# Side-chain chemistry of a minibinder against a bacterial DUF3168 domain-containing protein

The site on this bacterial DUF3168 domain-containing protein posed a mixed chemical problem: acidic and basic side chains lay among small nonpolar patches and exposed loop backbone. An 87-residue helical minibinder had to cover those patches without leaving buried charges unpaired. All structures and binding outcomes here were predicted by computer, and none was measured.

Target sequence: MEGTISDALEKVREALEGSGGLAESLEALRASYPIPLTDWQETRVEIARAPAEMEEKSRTLKYPRYSIAVEKIQNGRDERFRRFSGTLKVAVEIRVSQDRLDGITESLYWHVDAVRDVIERKAGCLSEGLVLTGEYEVQVEGVKKGGLNFLQSAKVVCPVLMSRR

Starting binder: SPEDEEDSRRVMETLKRYYQIQQGLFAAKLSLLRQIKASTDGEEKAEMRRQVAAIEATAAELRPAFKVWFKPVLENDERKAAEYAAQ

Each mutant was made by replacing binder residues in the running best, initially the starting design.

## 1. Positions 22 and 66

Between the running best and a mutant changing glutamine 22 to leucine and phenylalanine 66 to tryptophan, the predicted better binder was the running best, by far. Gln22 had rested against target Arg121, and Phe66 against target Ala123. Lost polarity or added bulk may have hurt, but no reliable complex emerged to distinguish them.

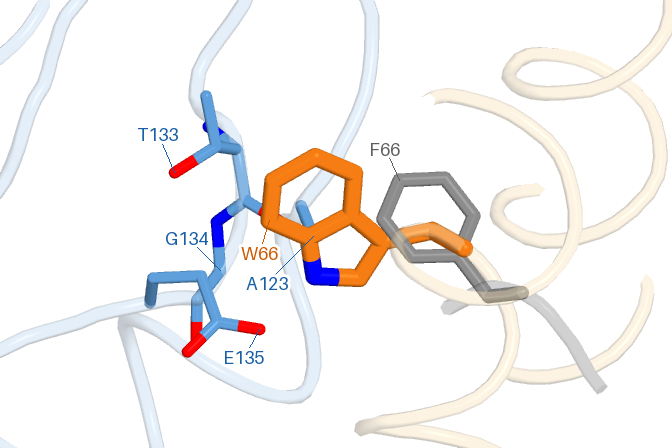
Phenylalanine 66 to tryptophan is overlaid on the earlier pose, with the old side chain gray, the new orange, and target Ala123, Thr133, Gly134 and Glu135 blue. In every panel, a dashed line is a polar contact in that particular model; the description keeps to bonds found in a majority of the models.

## 2. Positions 22 and 70

Once glutamine 22 to leucine and phenylalanine 70 to leucine were introduced, predicted binding became much weaker. Phe70 had lain against target Phe84, Thr133 and Leu161, a largely nonpolar patch that leucine might fill less well. The docking was uncertain, however, and Leu22 could equally have been responsible.

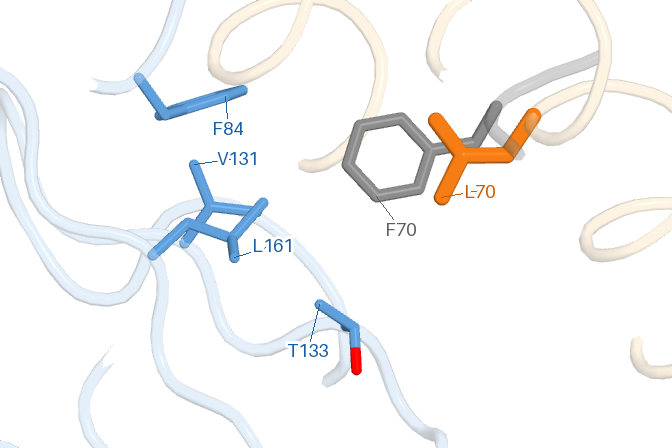
Phenylalanine 70 to leucine is overlaid on the earlier pose with target Phe84, Val131, Thr133 and Leu161.

## 3. Positions 11 and 74

For valine 11 to tyrosine with leucine 74 to valine, the computed change in binding was a decrease. Tyr11 gained only a glancing contact with target Val131, while the shorter Val74 lost leucine's light touch on target Leu161. The binder shifted, and its Gln23 left target Lys122.

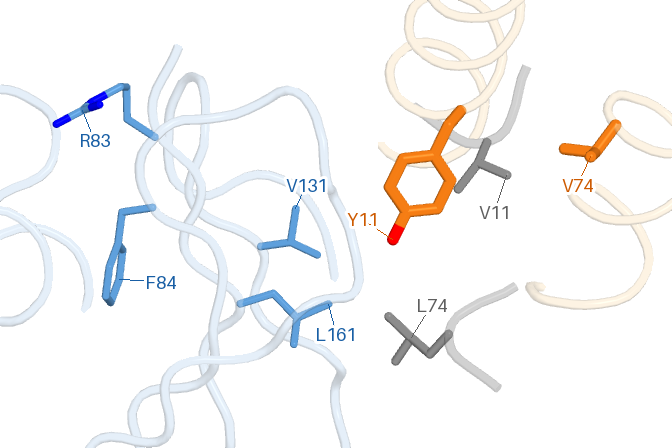
Valine 11 to tyrosine and leucine 74 to valine appear with target Arg83, Phe84, Val131 and Leu161.

## 4. Positions 18 and 30

Changing tyrosine 18 to phenylalanine and leucine 30 to threonine gave a far poorer predicted binder, with no dependable placement. Tyr18 had contacted target Ala123, while Leu30 had covered target Glu24, Glu27 and Ala28. Threonine, shorter and less suited to helices, plausibly covered less, although Tyr18's hydroxyl was also lost.

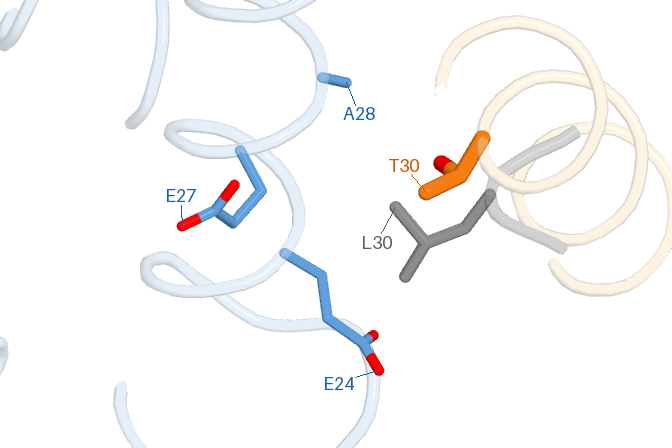
Leucine 30 to threonine appears with target Glu24, Glu27 and Ala28.

## 5. Positions 26 and 81

With phenylalanine 26 to leucine and alanine 81 to serine, the modelled binder appeared to bind far less tightly. Phe26 had spanned target Gly20, Glu24, Ala28 and Arg121, whereas binder Ala81 had no stable partner. Losing the broad ring was the likelier cause, though the mutant could not be placed reliably.

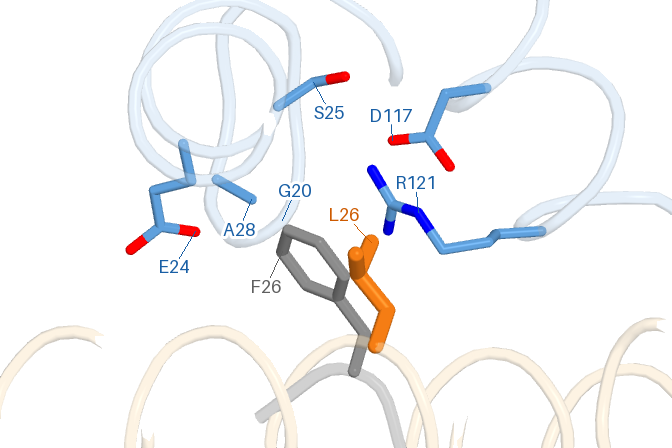
Phenylalanine 26 to leucine is overlaid on the earlier pose with target Gly20, Glu24, Ala28 and Arg121.

## 6. Positions 4 and 77

Set against a mutant changing aspartate 4 to isoleucine and aspartate 77 to glutamate, the running best was predicted to bind far better. Asp4 had grazed target Arg83, while Asp77 had contacted target Arg82 and hydrogen-bonded to the Arg83 backbone. Removing an acid near these arginines may have hurt, but no trustworthy pose resulted.

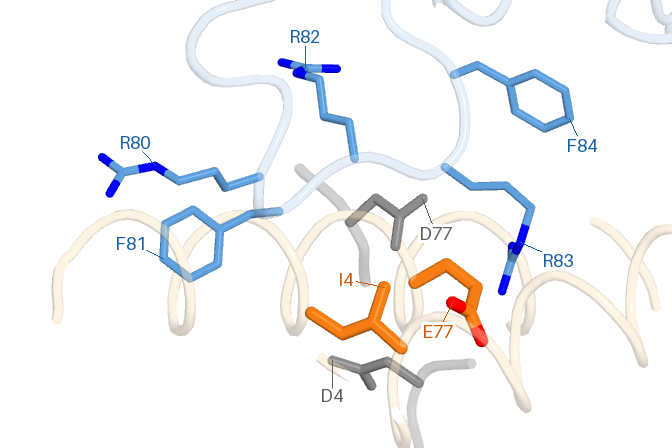
Aspartate 77 to glutamate and aspartate 4 to isoleucine are overlaid on the earlier pose with target Arg80 through Phe84.

## 7. Positions 12 and 77

After methionine 12 to leucine and aspartate 77 to glutamate, expected binding was much weaker. Flexible Met12 had lightly touched target Arg83, Phe84, Cys125 and Val131, and branched leucine may have fitted less readily. With the docking unresolved, its effect could not be separated from that of lengthening the acid.

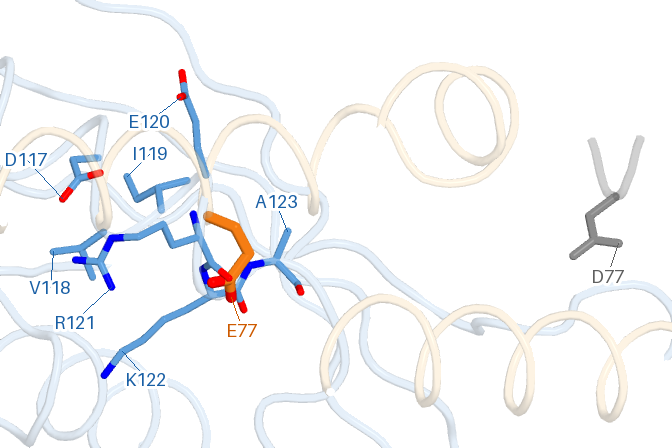
Aspartate 77 to glutamate is overlaid on the earlier pose, with target Asp117 through Ala123 drawn.

## 8. Positions 22 and 77

Glutamine 22 to tryptophan with aspartate 77 to tyrosine produced a large predicted decrease in binding and no credible complex. Both exchanged smaller polar groups for bulky rings beside target arginines, Arg121 and Arg82 respectively. Crowding or the lost negative charge were possible causes.

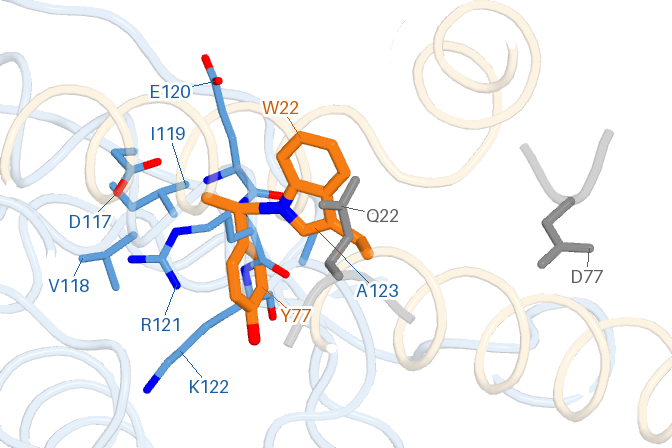
Aspartate 77 to tyrosine and glutamine 22 to tryptophan are overlaid on the earlier pose, with target Asp117 through Ala123 drawn.

## 9. Positions 19 and 77

Changing tyrosine 19 to arginine and aspartate 77 to glutamate gave a better predicted binder, which became the running best. Arg19 kept tyrosine's contact with target Lys122, despite their like charges, and added a hydrogen bond to the target Cys125 backbone. Glu77 traded the aspartate's contacts for packing against target Phe84 and Leu161. Since Glu77 had featured in two poor mutants, Arg19 was the more plausible contributor, though it was never tested alone.

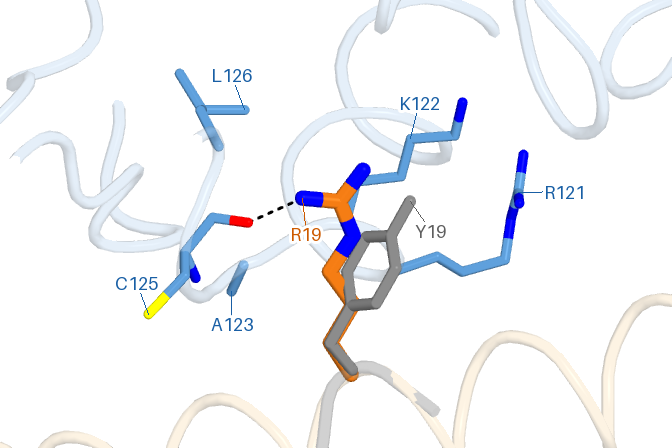
Tyrosine 19 to arginine appears with target Lys122, Cys125 and Leu126.

## 10. Positions 16 and 77

With lysine 16 to leucine and glutamate 77 to histidine, the modelled binder appeared to bind about as tightly, and neither replacement was kept. Leu16 lost lysine's contact with target Cys125, while His77 retained target Phe84 but not Leu161. Neither lost contact seemed essential.

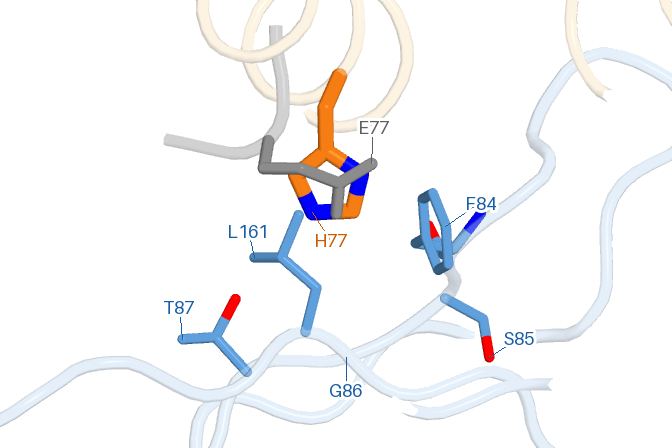
Glutamate 77 to histidine appears with target Phe84 and Leu161.

## 11. Positions 15 and 19

Between the running best and a mutant changing leucine 15 to valine and arginine 19 to tyrosine, predictions strongly favored the running best. Leu15 had reached target Gly124 and Val131, which valine might be too short to cover. Tyrosine presumably also forfeited Arg19's backbone hydrogen bond, although no convincing pose confirmed either loss.

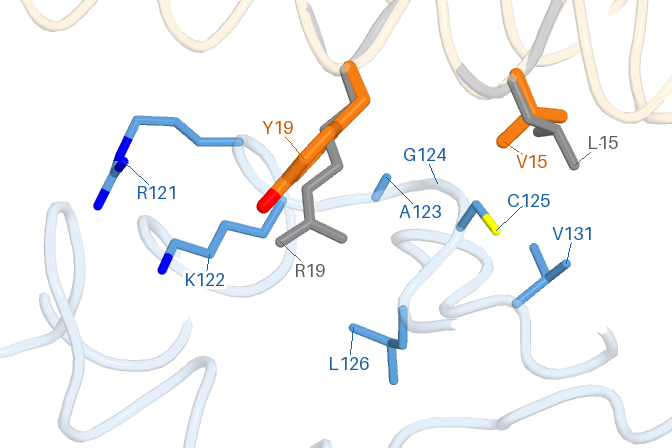
Arginine 19 to tyrosine and leucine 15 to valine appear with target Lys122, Gly124, Cys125 and Val131.

## 12. Positions 26 and 84

Once phenylalanine 26 to glutamine and tyrosine 84 to tryptophan were introduced, predicted binding weakened greatly. Gln26 kept only target Arg121, abandoning the helical surface that the ring had covered. Trp84 contacted target Arg77 instead of Asn75 and Gly76. The binder shifted, breaking its Arg34 salt bridge to target Glu24 and its Leu74 contact with target Thr133.

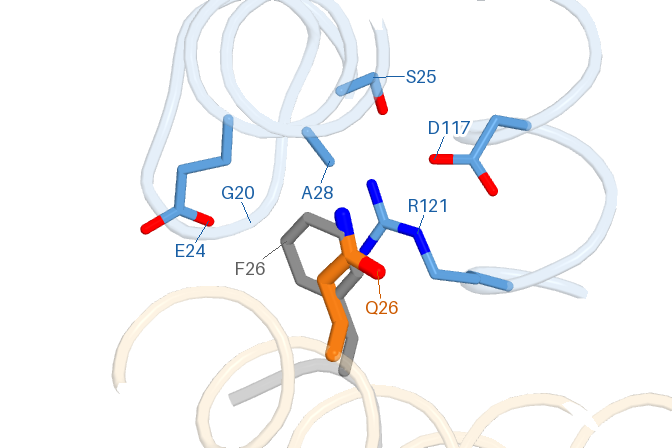
Phenylalanine 26 to glutamine appears with target Gly20, Glu24, Ala28 and Arg121.

## 13. Positions 72 and 75

For proline 72 to glutamate with glutamate 75 to alanine, computed binding increased, and both were carried forward. Neither position contacted the target steadily, before or after. Removing a proline may have regularized the second helix: its Phe70 gained target Phe84 and Leu161, and its Leu74 moved from target Thr133 to Phe84. Binder Met12 meanwhile loosened from target Val131.

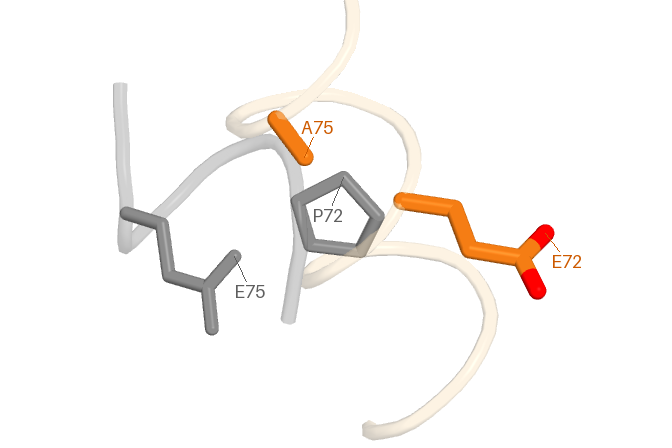
Proline 72 to glutamate and glutamate 75 to alanine appear with no target residue close enough to draw.

## 14. Positions 12 and 26

Changing methionine 12 to phenylalanine and phenylalanine 26 to tyrosine gave a much poorer predicted binder. Phe12 packed against target Arg83, Phe84 and Ser163, where methionine had made only light contacts. Tyr26 lost target Gly20 but hydrogen-bonded to the backbone of target Glu24 and Ser25. These largely favorable-looking contacts did not explain the decline.

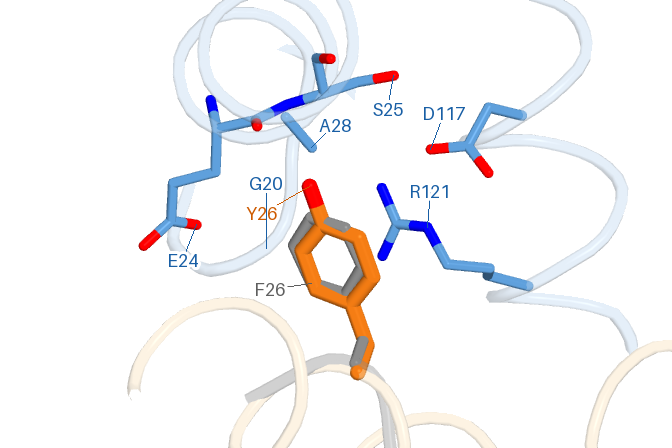
Phenylalanine 26 to tyrosine appears with target Gly20, Glu24, Ser25, Ala28 and Arg121.

## 15. Positions 18 and 77

With tyrosine 18 to histidine and glutamate 77 to aspartate, modelled binding appeared about equally tight, so the running best stood. His18 only brushed target Ala123. Glu77, which by now contacted target Arg82 and hydrogen-bonded to the Arg83 backbone, gave way to an aspartate salt-bridged to Arg83. Either acid seemed to suit this basic loop.

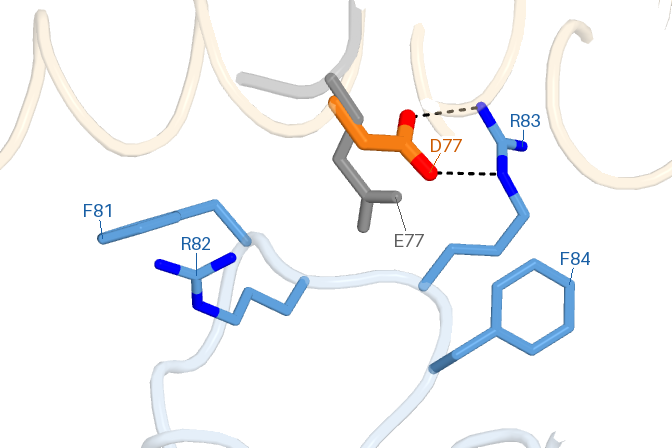
Glutamate 77 to aspartate appears with target Phe81, Arg82, Arg83 and Phe84.

## 16. Positions 63 and 66

Compared with a mutant changing arginine 63 to isoleucine and phenylalanine 66 to glycine, the running best was predicted to bind far better. Ile63 could not sustain the salt bridge to target Glu120, and Gly66 left target Ala123 uncovered. Binder Phe70 and Leu74 also lost target Phe84, and Val11 lost target Arg83, perhaps because glycine loosened the helix.

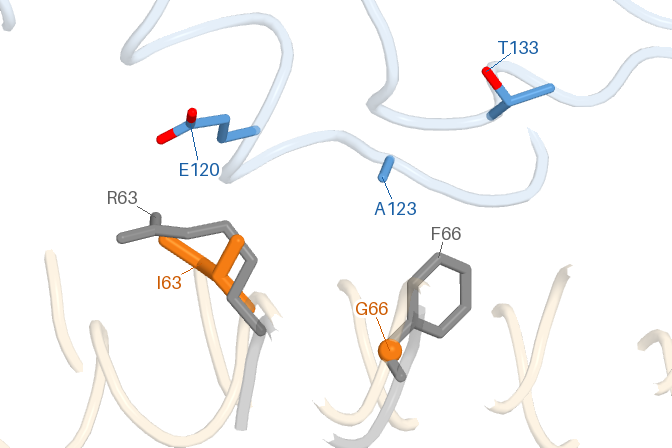
Arginine 63 to isoleucine and phenylalanine 66 to glycine appear with target Glu120, Ala123 and Thr133.

## 17. Positions 64 and 85

After proline 64 to alanine and alanine 85 to arginine, predicted binding became tighter, and both were retained. Arg85 reached from a previously uninvolved position to form a salt bridge with target Glu79, despite nearby target Arg77 and Arg82. Ala64 made no stable contact but may have steadied its helix. Binder Tyr18 and Arg63 gained hydrogen bonds to the backbone of target Glu120 and Gly134 respectively, and binder Lys80 met target Phe81.

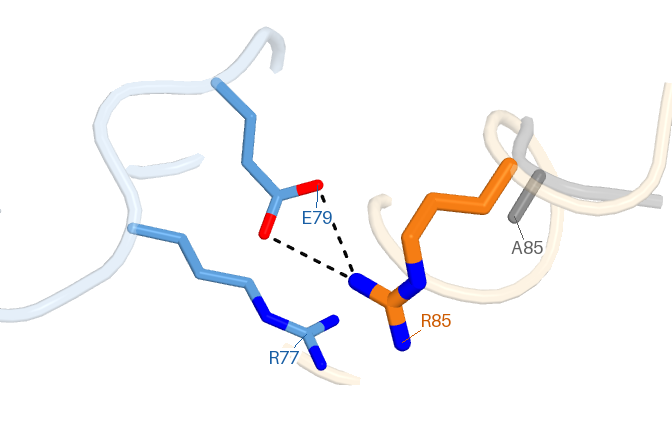
Alanine 85 to arginine appears with target Arg77 and Glu79.

## What the target favored

The best design overall carried Arg19, Ala64, Glu72, Ala75, Glu77 and Arg85. It was predicted to bind far better than the start, with a confidently modelled interface.

Final binder: SPEDEEDSRRVMETLKRYRQIQQGLFAAKLSLLRQIKASTDGEEKAEMRRQVAAIEATAAELRAAFKVWFKEVLANEERKAAEYRAQ

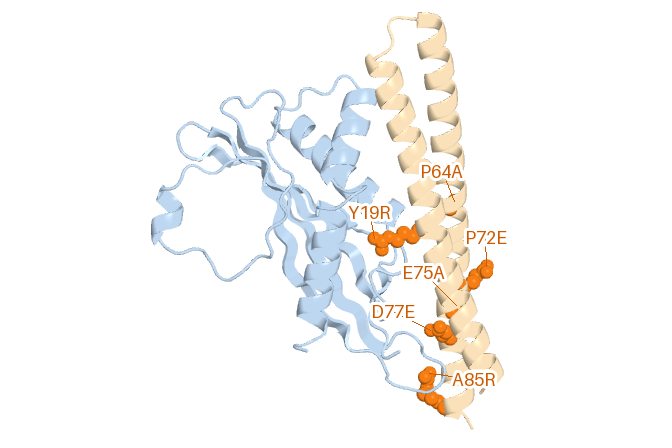
The final complex shows the target in pale blue, the binder in pale orange, and side chains differing from the start as orange spheres.

Because replacements came in pairs, individual preferences remained inferences. The predictions favored a nonpolar spine on the binder: Phe26 and Leu30 on the target helix around Ala28, Leu15 by target Val131, Phe66 on target Ala123, and Phe70 and Leu74 over target Phe84 and Leu161.

Around it, they favored long basic side chains: binder Arg19 reaching the target Cys125 backbone, Arg34 pairing with target Glu24 and Glu27, Arg63 with target Glu120, and Arg85 with target Glu79. Binder position 77 accepted either acid or histidine, and both mutants that removed a second-helix proline improved.

The predictions argued against shrinking the nonpolar spine, and against disturbing binder Met12, Gln22 or Phe26, since every mutant altering one of these fared far worse, even when it added contacts.